The target was a small protein containing a UPF0033 domain, and the binder was an antibody Fv with a heavy and a light chain. All structures and binding effects described here were computed, and none was measured.

Target sequence: MDCTQLRCPMPIVKLSRELKQMTTGQTLAVEASDPAFASDVRAWVRTMGYELLEFTEGPVKKAVIRKP

Starting Fv: VH: EVKLVESGGGLVQPGGSLKLSCAASGITLSSSLMSWVRQTPEKRLEWVAYIHVDGKYTYYPDTVKGRFTISRDNAKNSLYLQMSSLRSEDTAMYYCARETYDEDGYLYTEVWGAGTTVTVSS VL: DIQMTQSPSSLSASLGGKVTITCKASQDDDYFTAWYQHKPGKGPRLLIQYGSDLAPDIPSRFTGSGSGRDYSFSISNLEPEDIAIYYCLQMGTNSTFGGGTQLEIK

Co-folded model of the target and the binder:
């Protein structure tokens, strides 16, 4: 999932809508460039009870999220 | 009743500065995404600043970057726009706006003020 | 730099009628267009978000659709309170409004 053209909160909106349609145990890889993405995605997965399997810092940040 | 009230608009010369304020009542701004949007005399809408819920991240279009600074004071339940190096093109009605989204991360509601007028003229 | 081309710039319609406004984005975007109503002396009012989702407390006679670069917005059963300027918005790194459509009721 490519969110590199989005700013907050839109990467979170996009990934949450996608994860809602997915089944338990599936994973979603998300790329984003928004500086707030690291804090936003960590807060979102903690609040919603999802698993953050990987997170890579950089100009393009990458998160891998598993649906519980 | 949820309400946003902008203030601080006025007449200013090119190159001048103004600070706009947005006072909130009936809501707490600390959990909200906030923005400033302007309507030009030609009736075009343009966003001019956006600030993250924790205030750490700010966003500006190239047209105002380096001249405008958005900030928030959660203790005063207020949003600010510091404008400097003003140009005639900055003449507009300026609105503050609040965005809230639900637990699923969807945008849920928006609240807007009625605006404050900035005129940049000799 | 996403540009939104909104059409028409003005239109006139009868009470009880239906109007449709279109926006075309300069780039393909699978993300959502929002639609706003703006009346003098008031702030803009969100009508439609995420392309087709009705904002809270907005009547179902307001509708939105579209995908990619092409979006449309319709008002059915026009009422006098619908006299306003309508704007589309592309949500992205830079939020970009369309040029606006002035609706008149004749």
């Amino acid at each position: 999932m490519d969110c590199t053209q989005l700013r907050c909160p839109m990467p979170i909106v996009k990934l949450s809508r996608e994860l809602k349609q997915m089944t338990t145990g599936q994973t979603l890889a998300v790329e984003a460039s928004d500086p707030a993405f690291a804090s936003d995605v960590r807060a979102w997965v903690r609040t919603m009870g999802y698993e953050l399997l990987e997170f890579t810092e950089g100009p393009v940040k990458k998160a891998v999220i598993r649906k519980p | 009743e949820v309400k946003l009230v902008e203030s601080g608009g006025g007449l200013v010369q090119p190159g001048g500065s103004l600070k706009l304020s947005c006072a909130a009542s009936g809501i707490t701004l600390s959990s909200s995404l906030m923005s400033w949007v302007r309507q030009t005399p030609e009736k075009r809408l343009e966003w001019v600043a956006y600030i993250h819920v924790d205030g750490k991240y700010t966003y500006y279009p190239d047209t105002v970057k380096g001249r405008f600074t958005i900030s928030r004071d959660n203790a005063k339940n207020s949003l600010y726009l510091q404008m400097s190096s003003l140009r005639s093109e900055d003449t507009a009605m300026y609105y503050c706006a609040r965005e809230t989204y639900d637990e699923d991360g969807y945008l849920y509601t928006e609240v807007w003020g009625a605006g404050t007028t900035v005129t940049v003229s000799s | 730099d996403i540009q939104m081309t909104q059409s028409p710039s003005s239109l006139s319609a009868s009470l009880g009628g239906k109007v449709t406004i279109t926006c075309k984005a300069s780039q393909d975007d699978d993300y959502f267009t929002a639609w706003y109503q703006h009346k003098p002396g008031k702030g803009p009012r969100l009508l439609i978000q995420y392309g087709s989702d009705l904002a809270p407390d907005i009547p179902s006679r307001f509708t939105g659709s579209g995908s990619g670069r092409d979006y449309s917005f319709s008002i059915s059963n026009l009422e006098p309170e619908d006299i306003a300027i309508y704007y589309c918005l592309q949500m992205g790194t830079n939020s970009t409004f369309g040029g606006g459509t002035q609706l008149e009721i004749k």

Residues are numbered sequentially along each chain, without an antibody numbering scheme. The site on the target comprised the loop around Arg7, Cys8 and Pro9, the helix running from Met10 to Lys20, and a second loop and helix spanning Ser33 to Met48. Each variant was made from the working design, meaning the best so far, and compared with it.

## Variant 1

Heavy L33Y + Y57I + Y101L left predicted binding about the same. Tyr33 added target Cys8 to leucine's contact with Pro9, Ile57 lay against target Pro35 and Ala36 as tyrosine had, and Leu101 touched Ile12 as well as Pro9. Heavy Glu99 gained a salt bridge to target Arg7, but heavy His52 lost its hydrogen bond to Asp40. Gains and losses may have cancelled, and nothing was carried forward.

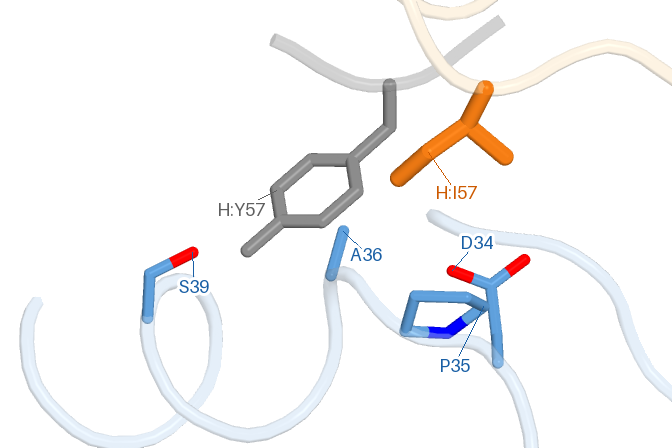
Heavy Y57I beside target Pro35 and Ala36, with the old side chain gray, the new one orange and target residues blue. Dashes in these pictures mark polar contacts in a single prediction; the discussion ignores those that don't recur across predictions.

## Variant 2

With heavy H52K, predicted affinity fell sharply. His52, in CDR-H2, had rested against target Cys8 and Ala36 and hydrogen-bonded to Asp40. Lysine could in principle pair with that acid, but the complex could not be modelled reliably, leaving the drop unexplained. The change was set aside.

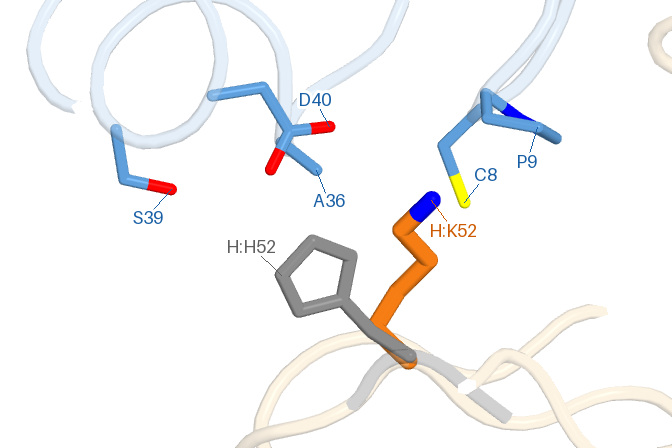
Heavy H52K, laid onto the earlier design's pose, near target Cys8, Ala36 and Asp40.

## Variant 3

Heavy G105Q + light Y31M + light D53Y was predicted to weaken binding greatly. Gly105 had only grazed target Val13 and Ser16, Tyr31 had leaned on Lys14, and Asp53 had formed a salt bridge with Arg17. Removing that charge pair was one plausible cost, though the new pose was too uncertain to interpret and no change was tested alone.

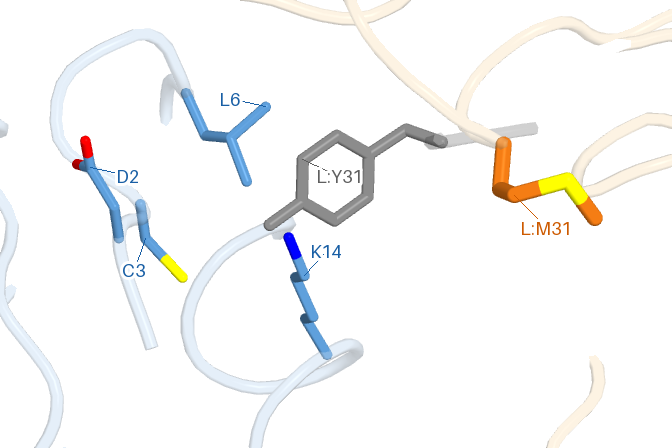
Light Y31M near target Leu6 and Lys14.

## Variant 4

The predicted effect of heavy H52R + heavy D104E + light G92L was negative. Arginine replaced the histidine facing target Asp40. Asp104 and Gly92 had made backbone hydrogen bonds to target Ser16 and Arg7, respectively, and larger side chains might have disturbed those close approaches. No dependable pose emerged to test this idea, and the starting Fv remained the working design.

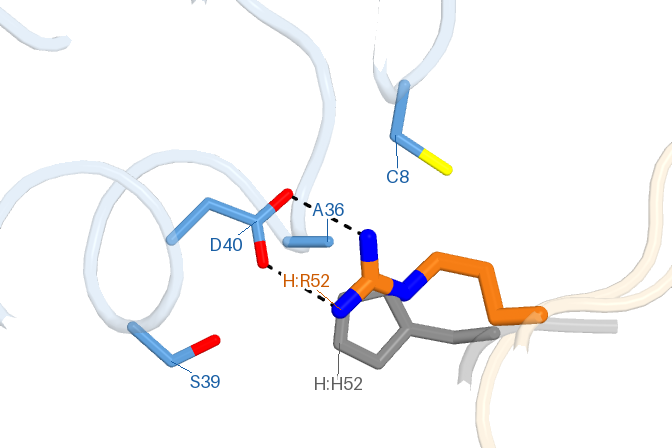
Heavy H52R near target Cys8, Ala36 and Asp40.

## Variant 5

Predicted affinity rose with heavy L33Y + heavy E103L + light T93M. Tyr33 kept the contact with target Pro9 and added a hydrogen bond to Asp40, which leucine's side chain could not make. Leu103 replaced a charged residue against target Met48, probably a better match for that nonpolar neighbor.

Met93, in CDR-L3, retained the backbone-to-backbone bond with target Gln5 and exchanged threonine's other hydrogen bonds for packing along Gln5, Leu6 and Arg7. Heavy Tyr50, His52 and Tyr59 lost their packing against target Cys8. Credit could not be divided among the three changes, which all entered the working design.

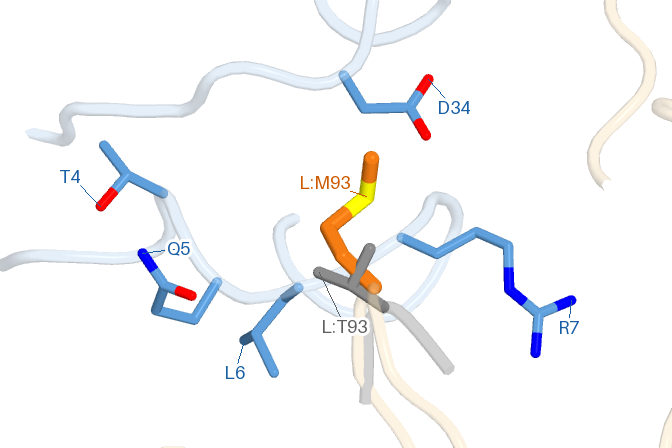
Light T93M alongside target Gln5, Leu6 and Arg7.

## Variant 6

Heavy Y33W + Y50P + Y101H gave weaker predicted binding. Trp33 covered target Cys8 and Pro9 but lacked tyrosine's bond to Asp40. Pro50 still touched target Arg7 but had no hydroxyl to offer the Cys8 backbone. His101 kept only Val13 from a nonpolar patch that had included Pro9 and Met10. Any of these losses could have contributed, and the tyrosines were retained.

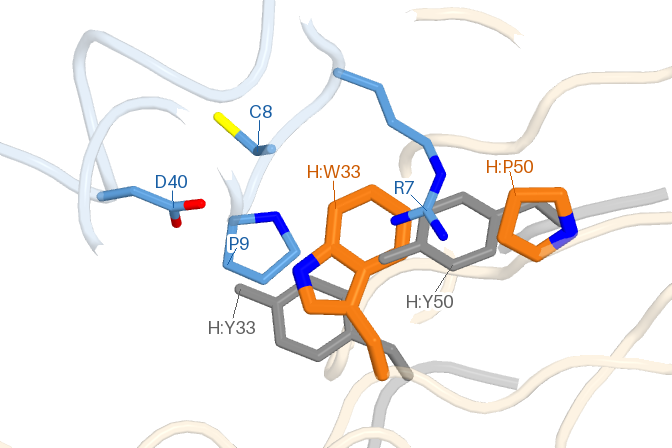
Heavy Y33W + Y50P around target Arg7, Cys8, Pro9 and Asp40.

## Variant 7

Predicted affinity fell with heavy Y59W + L103I + Y106D. Tyr59 had lain against target Arg7 and Asp34 and hydrogen-bonded to the latter, whereas Trp59 made no lasting contact. Ile103 touched target Thr47 as well as Met48 and gained a backbone bond to Trp44. Asp106 traded a faint contact with Arg17 for a salt bridge to Lys20. The loss at position 59 may have outweighed these gains, and none of the changes was kept.

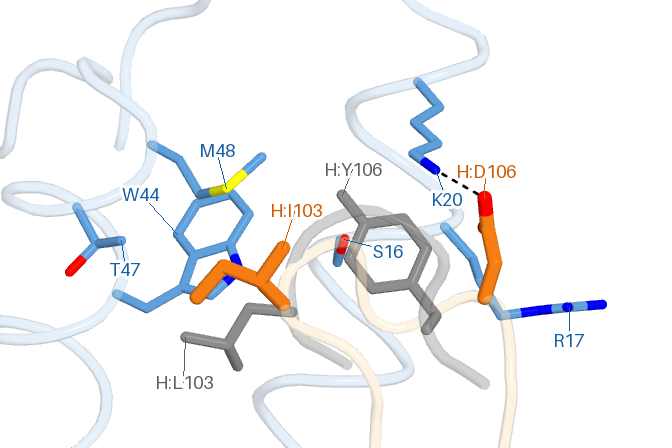
Heavy L103I + Y106D near target Lys20, Trp44, Thr47 and Met48.

## Variant 8

For heavy Y33E + Y57W + Y59W, the predicted effect was strongly negative. The tyrosines had contacted target Pro9 and Asp40 (Tyr33), Pro35 and Ala36 (Tyr57), and Arg7 and Asp34 (Tyr59). Glu33 may have been repelled by Asp40, and Trp59 again removed the hydroxyl that met Asp34. Without a trustworthy pose, both explanations remained conjecture.

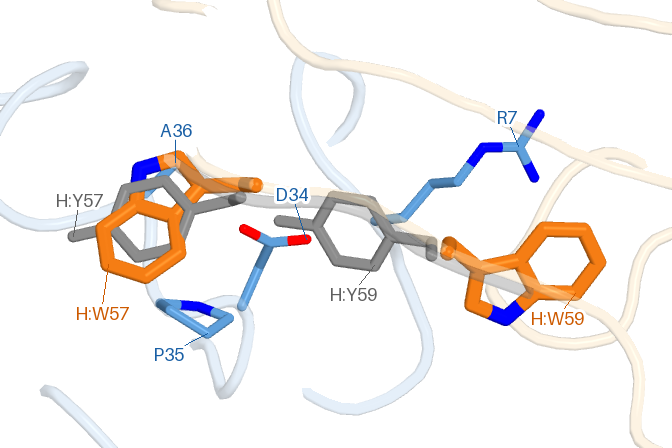
Heavy Y57W + Y59W near target Arg7, Asp34, Pro35 and Ala36.

## Variant 9

Heavy G105F made little difference to predicted affinity. Glycine had no consistent target contact, while phenylalanine reached from CDR-H3 to target Ile12 and Trp44. Light Met93 meanwhile lost touch with target Leu6. The ring suited its hydrophobic neighbors but brought no evident net benefit, so Gly105 stayed.

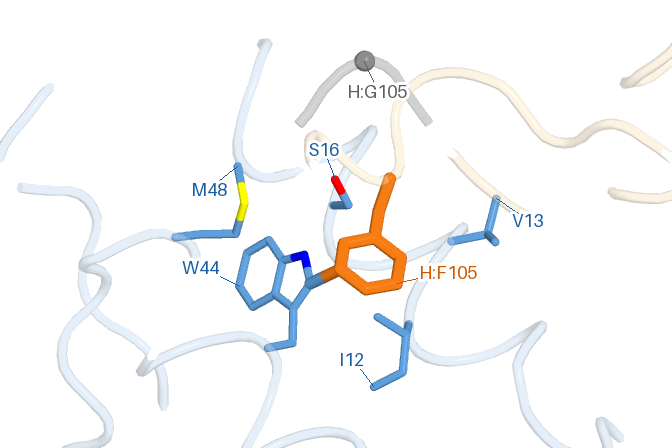
Heavy G105F near target Ile12 and Trp44, with the old binder laid onto the new pose.

## Variant 10

The predicted effect of heavy D104L was roughly neutral. Aspartate had only brushed target Lys20, and leucine settled against Thr47 instead. Hydrogen bonds from heavy Tyr50 to the target Cys8 backbone and from light Ser95 to Arg7 disappeared, perhaps offsetting the new packing. Asp104 was retained.

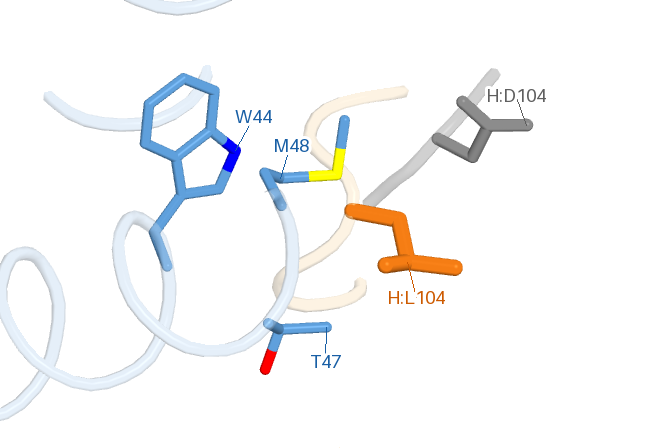
Heavy D104L beside target Thr47.

## Variant 11

Predicted binding was essentially unchanged by heavy Y106G. Tyrosine had made only marginal contact with target Arg17, and glycine was similarly peripheral to Val13. Heavy Leu103 gained a backbone hydrogen bond to target Trp44. The ring appeared dispensable here, but the working design stayed as it was.

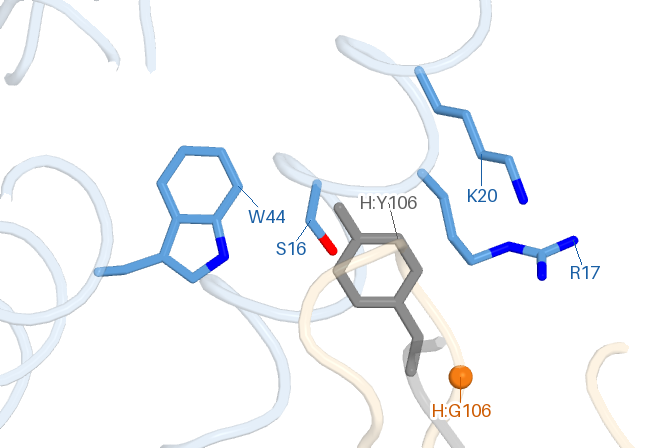
Heavy Y106G near target Ser16, Arg17 and Trp44.

## Variant 12

Heavy H52K, now made alongside the changes from variant 5, was predicted to strengthen binding. Lysine turned histidine's hydrogen bond with target Asp40 into a salt bridge, kept Ala36 and reached Cys8. Heavy Tyr50 and Tyr59 also regained Cys8, while heavy Tyr33 gave up its bond to Asp40 and light Met93 lost its packing on Gln5 and Leu6.

The charge pair plausibly helped, but the same change had sharply lowered predicted affinity in variant 2. Its value therefore seemed to depend on the rest of the binder, possibly on nearby Tyr33. Lys52 joined the working design.

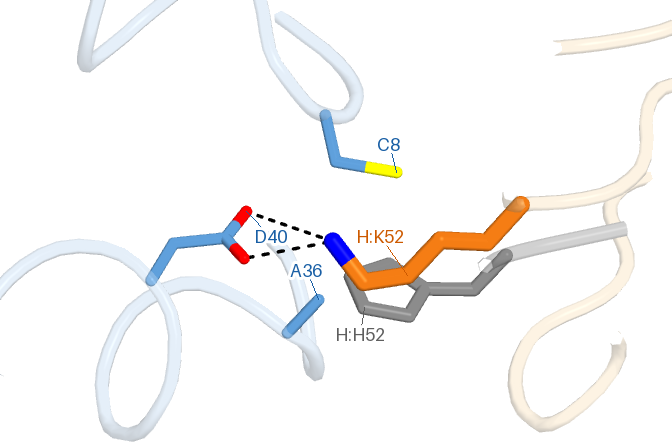
Heavy H52K with target Cys8, Ala36 and Asp40.

## Variant 13

Heavy Y33M + heavy G105A + light Y31N caused a large fall in predicted affinity. Met33 kept target Cys8 but lost Pro9, which also slipped away from heavy Tyr101. Ala105 made no stable contact where glycine had skimmed Val13 and Ser16. Asn31 lost tyrosine's packing on target Lys14 and Arg17 and its hydrogen bond to Arg17. Uncovering Pro9 and this helix probably cost more than new CDR-H3 contacts with Ser16 and Trp44 returned. The variant was discarded.

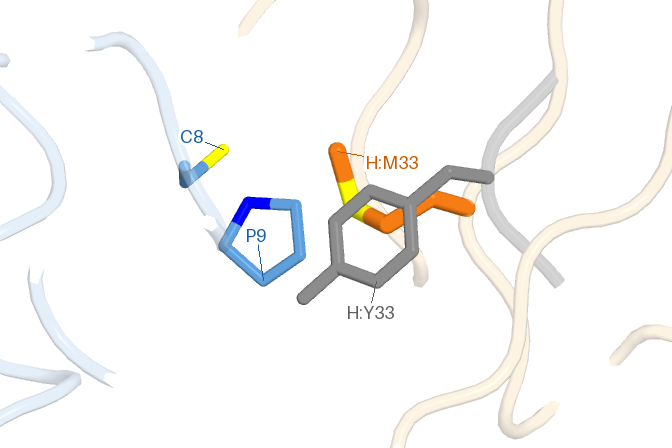
Heavy Y33M beside target Cys8 and Pro9.

## Variant 14

Predicted binding was much weaker with light M91W. Methionine had nestled against target Met10, and tryptophan touched Arg7 as well. However, light Tyr31 shifted from target Lys14 toward Gln5 and Leu6, heavy Tyr50 lost its packing on Cys8, and heavy Tyr101 lost Val13. These shifts suggested that the rigid ring was too bulky for the space, so Met91 stayed.

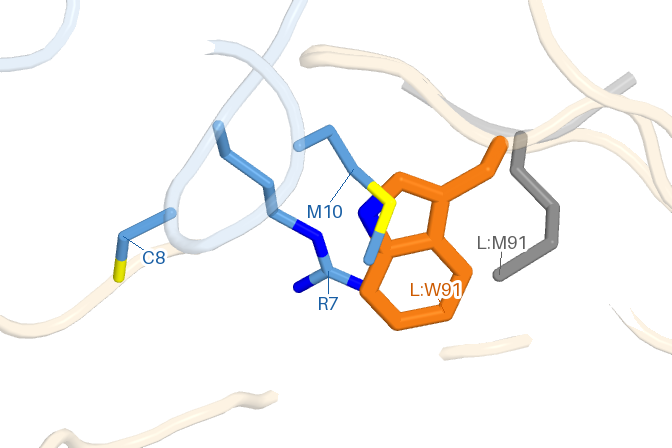
Light M91W against target Arg7 and Met10.

## Variant 15

Heavy Y50W was predicted to weaken binding. Tryptophan extended the packing on target Arg7 and Cys8 to Pro9 but lost tyrosine's hydrogen bond to the Cys8 backbone. Light Gly92 also lost its backbone bond to Arg7. Together with the proline in variant 6, this suggested that the hydroxyl was worth more than extra surface, and Tyr50 was kept.

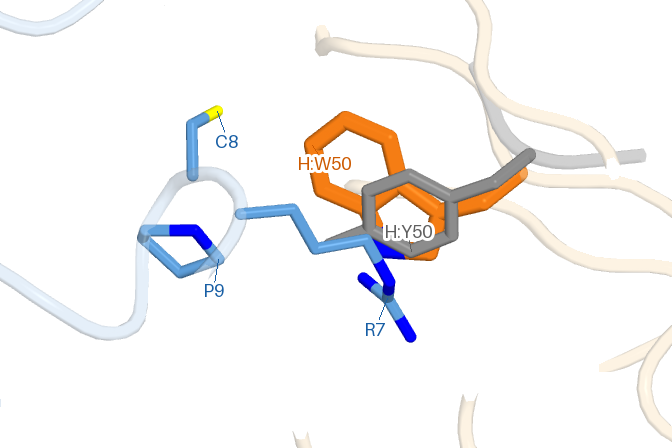
Heavy Y50W against target Arg7, Cys8 and Pro9.

## Variant 16

With Lys52 in place, the predicted effect of heavy Y106G was positive. Tyrosine had rested on target Arg17, whereas glycine made no regular contact. Heavy Leu103 gained a backbone bond to target Trp44, heavy Tyr101 moved from Val13 to Met10, and heavy framework Trp47 reached Arg7. Light Tyr31 lost its packing on Lys14 and its bond to Arg17.

Glycine may have let CDR-H3 settle differently, although the Trp44 bond had also appeared in the neutral variant 11 and could not alone explain the gain. Gly106 was carried forward.

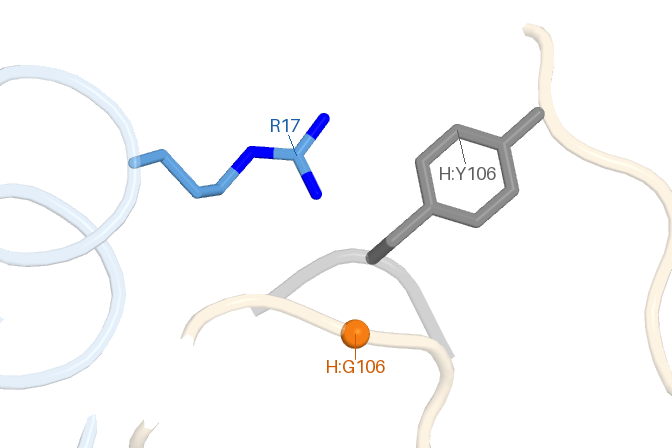
Heavy Y106G near target Arg17.

## The final design and what the target wanted

Variant 16 was the best design overall, combining heavy L33Y + H52K + E103L + Y106G with light T93M. Its predicted binding was far stronger than that of the starting Fv, and its interface was modelled with confidence.

Final Fv: VH: EVKLVESGGGLVQPGGSLKLSCAASGITLSSSYMSWVRQTPEKRLEWVAYIKVDGKYTYYPDTVKGRFTISRDNAKNSLYLQMSSLRSEDTAMYYCARETYDLDGGLYTEVWGAGTTVTVSS VL: DIQMTQSPSSLSASLGGKVTITCKASQDDDYFTAWYQHKPGKGPRLLIQYGSDLAPDIPSRFTGSGSGRDYSFSISNLEPEDIAIYYCLQMGMNSTFGGGTQLEIK

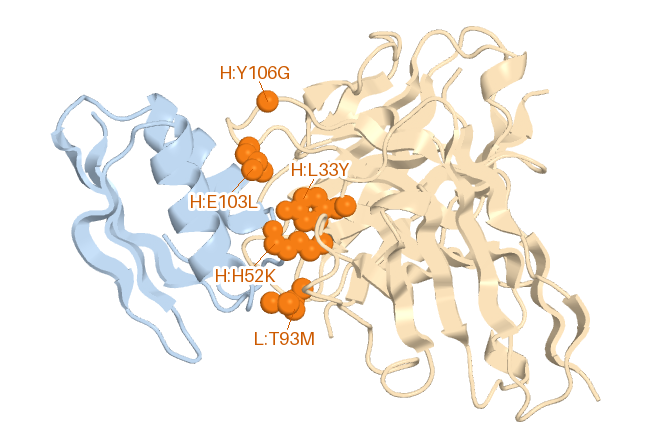
The final complex, with the target pale blue, the binder pale orange and side chains that differ from the start as orange spheres.

The predictions favored tyrosines around the target's Arg7 to Met10 stretch. Heavy Tyr33 and Tyr101 covered Pro9, while heavy Tyr50 and Tyr59 combined packing with hydrogen bonds to the Cys8 backbone and Asp34. Flexible or aliphatic side chains suited the flanks, with light Met91 on target Met10, light Met93 along Arg7, and heavy Leu103 against Pro9 and Ile12.

The favored design also matched the target's charges, pairing heavy Lys52 with Asp40, heavy Asp104 with Lys20, light Asp30 with Lys14 and light Asp53 with Arg17, although Asp104 had been replaceable earlier. Lys52 and the small, flexible Gly106 raised predicted affinity only after other changes were in place.

The predictions argued against tryptophan at light 91 or heavy 50 and, less directly, at heavy 59. They favored preserving the cover over Pro9 and the hydrogen bonds around Cys8 over adding bulk for extra contact.